Biochemist: A loop tryptophan is the most distinctive residue at this site on a bacterial MBL fold metallo-hydrolase. The target's sequence is: MFDFATPTINEITPDVFRIGCYAQGLDLQFNYFLVRDDAPLLFTTGFKSSFPLVHKAVAQVMDAADLRYIAFSHFESDECGALNQWLEVAPEAEPVCSLVSAMININDFAIRPPKGMVDGDQLNTGKYQYRFCSIAQLPHGWDAGLLYEQTQGTLFCSDLFHQGGNPDALTESDLSEQVLTAMQQMQAGPLADYMPYTNQTDRILNRLADLKPKTLAIMHGSSFTGNGEQAFRDLSTAMKTVFG

The starting minibinder, 63 residues long, is: MKLTIYQLESLVKLLEDWADDKGVRANPEIKKLVKKVLENFEESGSNEELLRRIKKVAKKFFR

A model of the two together, with the target as the first chain:
Amino acid sequence: MFDFATPTINEITPDVFRIGCYAQGLDLQFNYFLVRDDAPLLFTTGFKSSFPLVHKAVAQVMDAADLRYIAFSHFESDECGALNQWLEVAPEAEPVCSLVSAMININDFAIRPPKGMVDGDQLNTGKYQYRFCSIAQLPHGWDAGLLYEQTQGTLFCSDLFHQGGNPDALTESDLSEQVLTAMQQMQAGPLADYMPYTNQTDRILNRLADLKPKTLAIMHGSSFTGNGEQAFRDLSTAMKTVFG
Amino acid sequence: MKLTIYQLESLVKLLEDWADDKGVRANPEIKKLVKKVLENFEESGSNEELLRRIKKVAKKFFR
């Protein structure tokens, strides 16, 4: 189990709460996003070992038993490791993931069937409508997908825009330097080639840019409010430089 | 798992986009996905054009 500081909780846009868990030994934040609505949603489950910490933080915002959707971008231990723990405390919740992840991972892994989504599928939480965006191999793996809230323009970015350290919960400042630094550090260490650059990468990132997101809910580092279109175009350029 | 025609088309398109990447073709989990998609067509009786497309893709994965 990583040594985590006390979680922070910030409402980064109306009804979206960032739970930030800083792992001191890793100098890295692990962030969770909780949507308060008629059918509440948690984006990312975290590690199995982190469940007690994150569960306690969620309880400060809402009764975890009311969760209706447990979503994650791809099959990885910090994304869906605690999936069954959340499904146990939230008996009405269902996993939400890509159809690919449902077929090759979650149908076997989860204690209840997932809602497997394809690109363009809609998920309604009440006040808010989410569009599922298939991003396949990004950031890594082959089953990744993101949720985009179409009214306020909030994109849950998963590992995209990864930053190290313990930055503020939300910034309006350009993230390009921090993101580039993190990718270069990753490429120089044991996680080299962790984010494959493929013939699909530029197209996927530009399709996300075309959503023109206003808020980027980022799982590692600061979340961002501002010109999300430009942020994604800059990310595409940076990834081509570092991994391409 | 029984898939709708819409879901099958989405998967076939995704696999077509991936089939030109040697790393993806070698990935055993993606090969498993191709196999599951083929089995779904064979069991459900489906769109002839879509079946032709997935068979073409499968040849690239299992060459």

Structural biologist: All structures and binding effects here are inferred by computation, not observed. Mutations are always in the binder, and residues numbered 99 or higher are the target's.

Biochemist: What does Y6I/Q7E do?

Structural biologist: It is predicted to weaken binding. Helix 1 loses an aromatic ring and gains an acid, but neither this variant nor the start docks reliably, so contacts cannot explain why. The start remains our template, the best design so far.

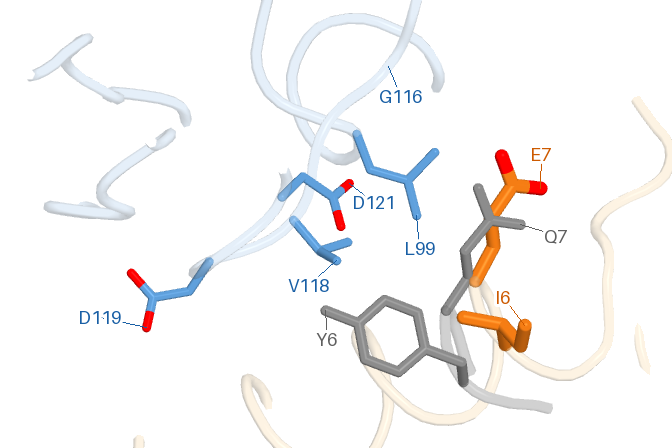
Y6I/Q7E near target L99, V118 and D121, with old side chains gray, new ones orange and target residues blue. Dashes in these pictures mark polar contacts in a single prediction; some don't hold up in repeat predictions, and the text doesn't count them.

Biochemist: And D21N/K22P/S44T?

Structural biologist: This is predicted to strengthen binding and becomes the template. A credible pose emerges, with loop residue N21 grazing the target's tryptophan, W142. Neither P22 nor T44 keeps a target contact. Proline may steady the start of helix 2, though no mutation can be credited alone.

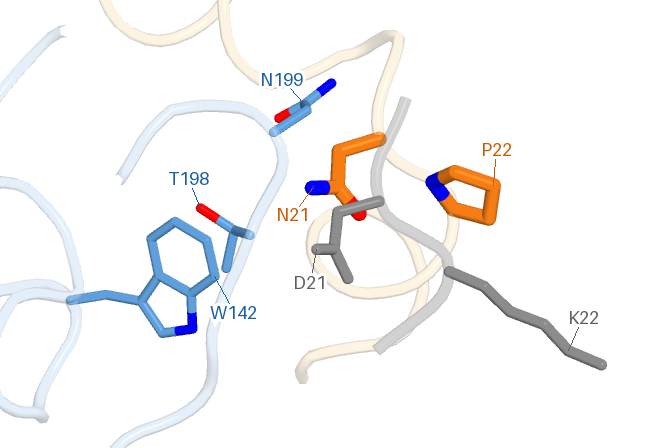
D21N and K22P near target W142, T198 and N199.

Biochemist: What about Y6M/L11V?

Structural biologist: Binding is predicted to weaken sharply, and the pose becomes uncertain. In the template's helix 1, Y6 rests on target V118 and hydrogen-bonds to D121, while L11 meets L99 and M103. Methionine lacks the hydroxyl, and valine may be too short.

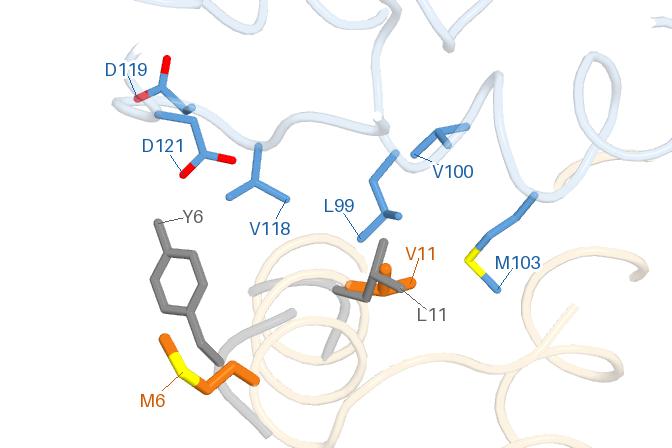
Y6M/L11V with target L99, M103, V118 and D121.

Biochemist: How does M1L/L11A/E29Q fare?

Structural biologist: It is predicted to weaken binding greatly, leaving no dependable pose. M1 and E29 only brush the target, so the likelier cost is removing most of L11's hydrophobic bulk from L99 and M103.

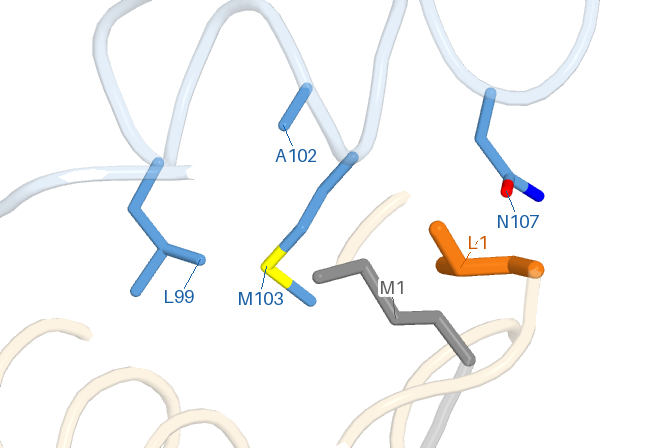
M1L beside target L99, M103 and N107.

Biochemist: And L3Q/V24L/N27Y?

Structural biologist: Together they are predicted to weaken binding severely, and docking is unresolved. Polar glutamine replaces a loop leucine lying against target L99 and M103. The larger residues at 24 and 27 may also crowd W142.

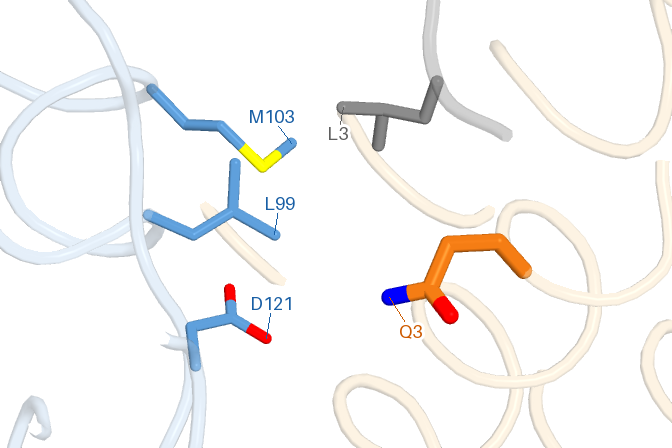
L3Q overlaid on the template's pose, with target L99, M103 and D121.

Biochemist: What happens with L11F/V24L/I30L?

Structural biologist: Predicted binding is much weaker, with no clear placement. L11 sits against target L99 and M103, and V24 and I30 against W142. All three replacements remain hydrophobic, suggesting that size and shape matter too.

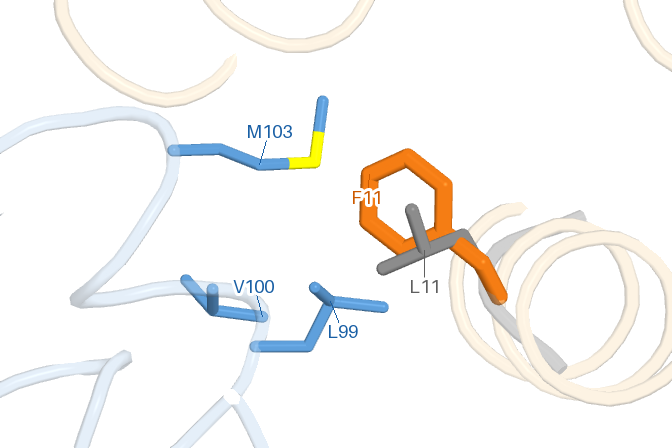
L11F overlaid on the template's pose, with target L99, V100 and M103.

Biochemist: How about W18K/K36R?

Structural biologist: The pair is predicted to weaken binding, and the pose is again unreliable. W18, in helix 1, lies against target A136 and W142, where a flexible, charged lysine probably substitutes poorly for its broad ring. K36R also alters a helix 3 contact with M103.

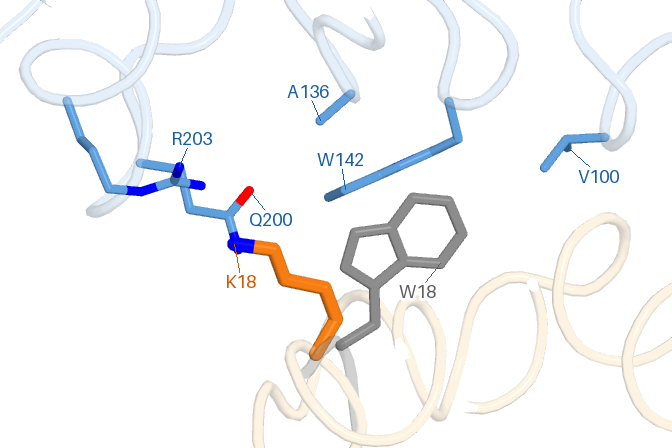
W18K overlaid on the template's pose, with target A136 and W142.

Biochemist: And V24A/K36L?

Structural biologist: This variant is predicted to strengthen binding greatly, and both mutations carry forward. L36 keeps the contact with target M103, plausibly suiting its nonpolar side chain better than lysine does. A24, in helix 2, still meets W142 and may allow a closer approach. Elsewhere, N21 now settles against W142, and K32 hydrogen-bonds to the backbone of target I104.

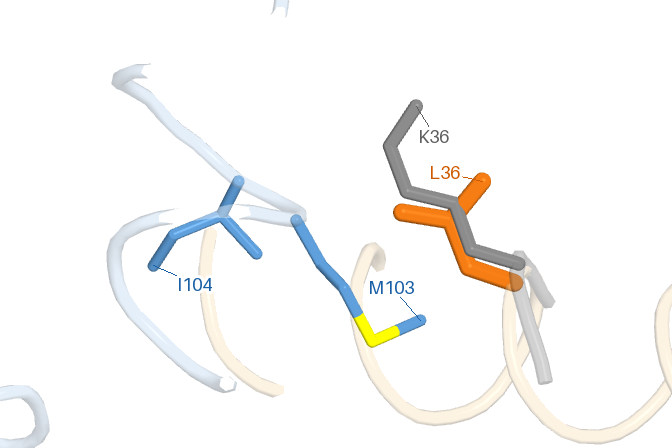
K36L beside target M103 and I104.

Biochemist: What does S10A/N27D do?

Structural biologist: It is predicted to weaken binding substantially. A10, in helix 1, retains serine's contact with target V118. Loop residue D27 hydrogen-bonds to W142, which N27 only skims, but N21 loses its packing there. The new bond may come at the expense of the surrounding fit.

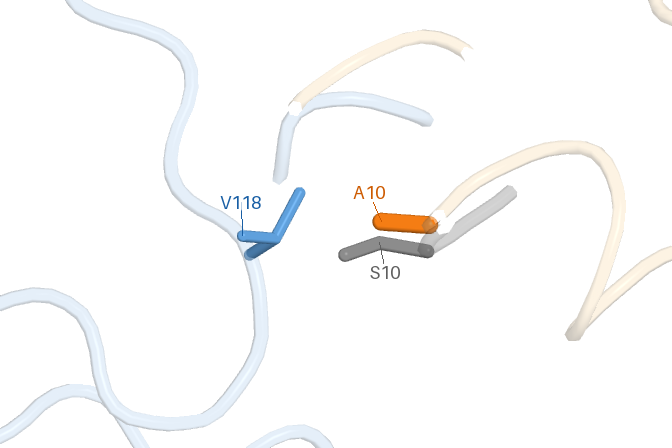
S10A beside target V118.

Biochemist: And I30V/T44S?

Structural biologist: These are predicted to weaken binding markedly. V30 still contacts target W142, and position 44, also in helix 3, stays unengaged. M1 gains packing against M103, while K32 loses its bond to the I104 backbone. That loss may contribute, but the contacts at the mutated positions don't explain the drop.

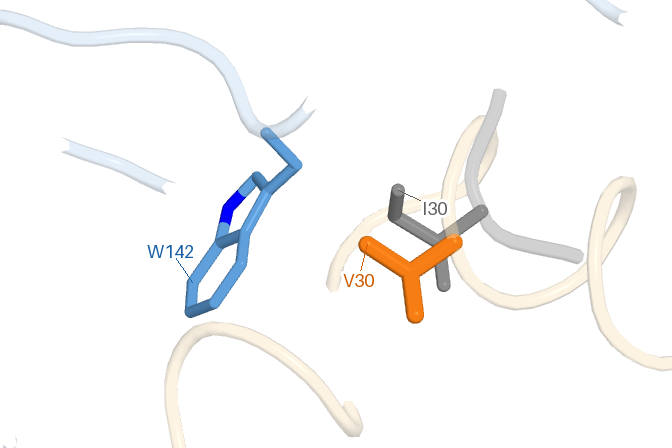
I30V beside target W142.

Biochemist: How does L3I/Q7Y fare?

Structural biologist: Binding is predicted to weaken greatly. Y7 keeps glutamine's contact with target L99, reaches V118 and hydrogen-bonds to D121. M1 gains M103, and D17 engages Q200 and R203. However, I3 holds M103 without leucine's contact with L99. That may be costly, though the cause is unclear; added contacts need not mean a better fit.

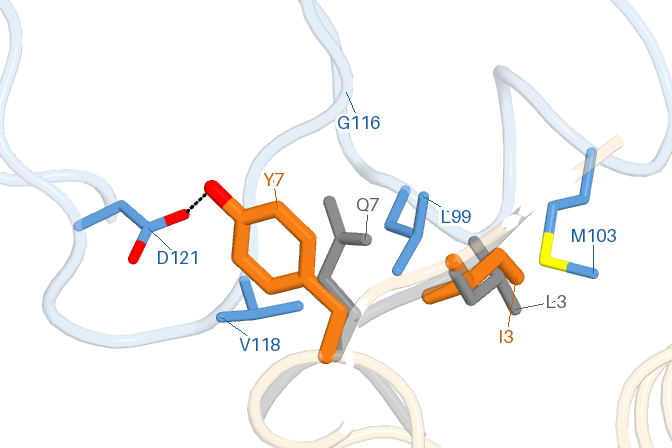
L3I/Q7Y with target L99, M103, V118 and D121.

Biochemist: What about D17S/N21S?

Structural biologist: That pair is predicted to weaken binding severely, and no trustworthy pose remains. In the template, D17 only grazes target Q200, whereas N21 leans on W142. Serine may be too small to preserve that packing.

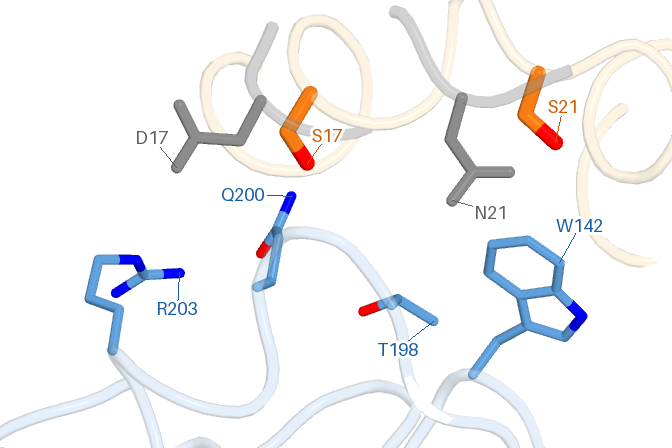
D17S/N21S with target W142, Q200 and R203.

Biochemist: And D17E/N21D?

Structural biologist: Predicted binding is essentially unchanged, so the template stays. The longer E17, in helix 1, forms a salt bridge with target R203, and D21, shaped much like asparagine, keeps the W142 contact. The effects may be small or may cancel.

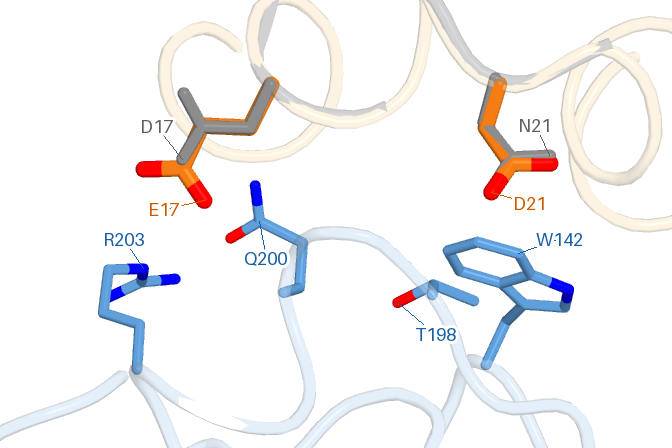
D17E/N21D with target W142, Q200 and R203.

Biochemist: What happens with E29D/I30V/K32R?

Structural biologist: These helix 3 mutations are predicted to strengthen binding, giving a new template. D29 and V30 retain contacts with target I104 and W142, respectively. R32 keeps lysine's bond to the I104 backbone and adds packing against that residue. Elsewhere, D17 pairs with R203, D20 makes a backbone hydrogen bond with N199, and N21 bonds to T198. Arginine's broad guanidinium group may help, but its effect isn't isolated. I30V now appears in both a gain and a loss, so the accompanying mutations seem to matter.

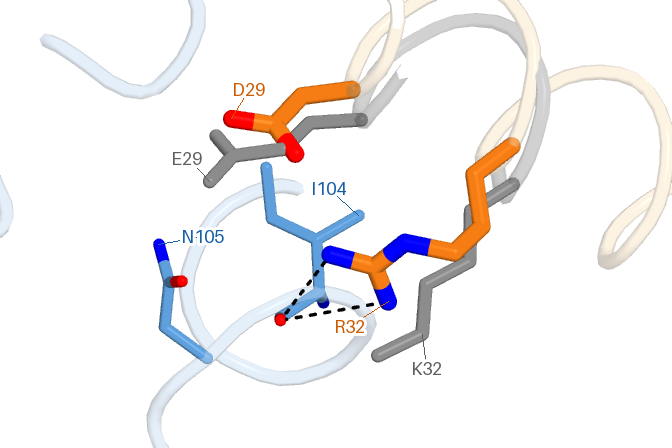
E29D and K32R near target I104 and N105.

Biochemist: How about Q7D/D20E/G23A?

Structural biologist: Binding is predicted to stay about level, and the template stands. D7 still meets target L99, and E20 keeps the backbone bond with N199. A23 brushes T198 as well as W142, while N21 exchanges W142 packing for contacts with Q200, perhaps an even trade.

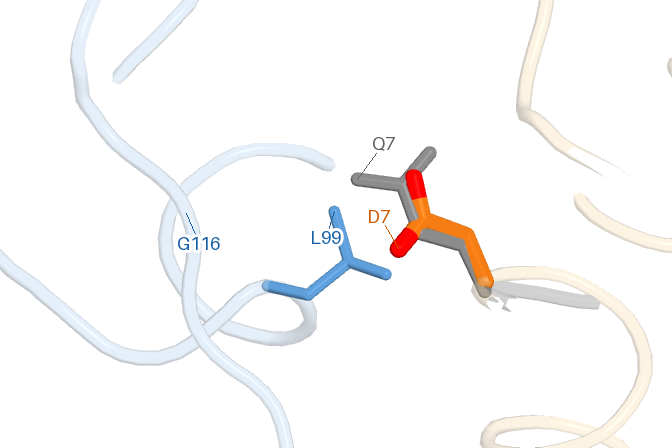
Q7D beside target L99 and G116.

Biochemist: And D29E/R32M/L36I?

Structural biologist: The combination is predicted to weaken binding. Positions 29 and 32 still touch target I104, and 36 still touches M103. But methionine's side chain cannot donate arginine's hydrogen bond to the I104 backbone, a plausible cause. N21 also loses its packing against N199.

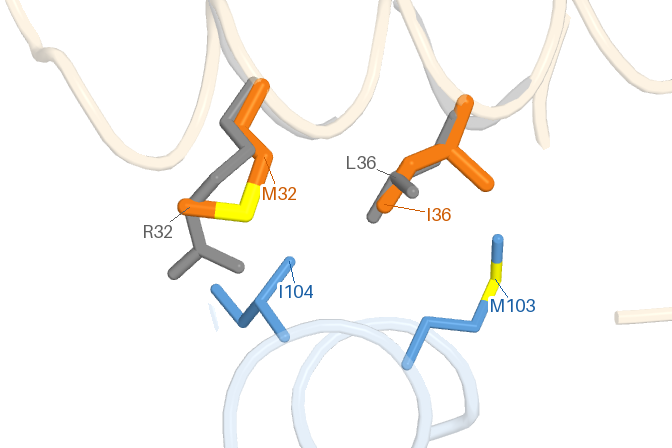
R32M and L36I beside target M103 and I104.

Biochemist: What does Q7F/N21I do?

Structural biologist: It is predicted to weaken binding sharply, with no convincing pose. N21 nestles against target W142 and N199 and hydrogen-bonds to T198 and N199, a polar role that isoleucine's side chain cannot fill. Phenylalanine may also be too bulky where Q7 meets L99.

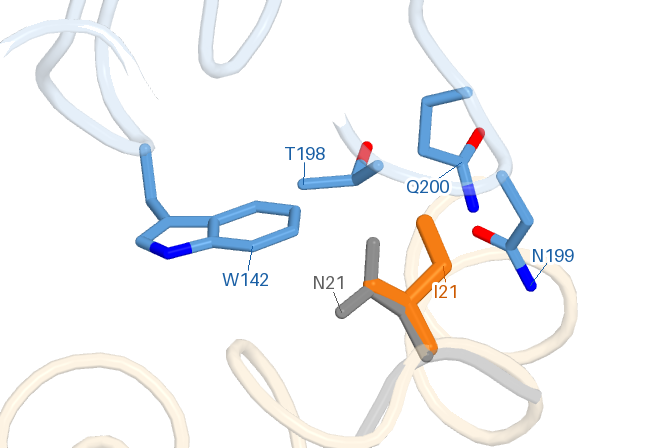
N21I overlaid on the template's pose, with target W142, T198 and N199.

Biochemist: Which design is best overall?

Structural biologist: The one carrying D21N/K22P/V24A/E29D/I30V/K32R/K36L/S44T, which has a confidently modelled interface and is predicted to bind far more strongly than the start. Its sequence is: MKLTIYQLESLVKLLEDWADNPGARANPDVKRLVKLVLENFEETGSNEELLRRIKKVAKKFFR

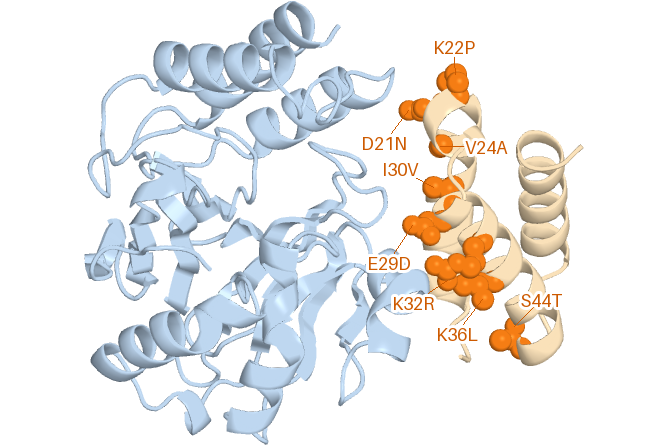
The final complex, with the target pale blue, the binder pale orange and side chains that differ from the start as orange spheres.

Biochemist: So what does this target want from a binder?

Structural biologist: The predictions favor hydrophobic cover for the target's helical patch of L99, V100, M103 and I104, supplied by binder leucines 3, 11, 33 and 36. Beside them, D29 rests on I104, and a hydrogen-bond donor such as R32 reaches its backbone. Around target W142, they favor aromatic W18, small A24, N27, aliphatic V30 and an asparagine-sized polar residue at 21. Binder Y6 adds packing on V118 and a bond to D121, while an acid at 17 complements R203.

Because the mutations come in groups, the cautions are tentative. The predictions disfavor replacing L3 or L11, removing the rings at 6 or 18, placing aromatics at 7, enlarging 24 to leucine, putting serine or isoleucine at 21, and losing the donor at 32.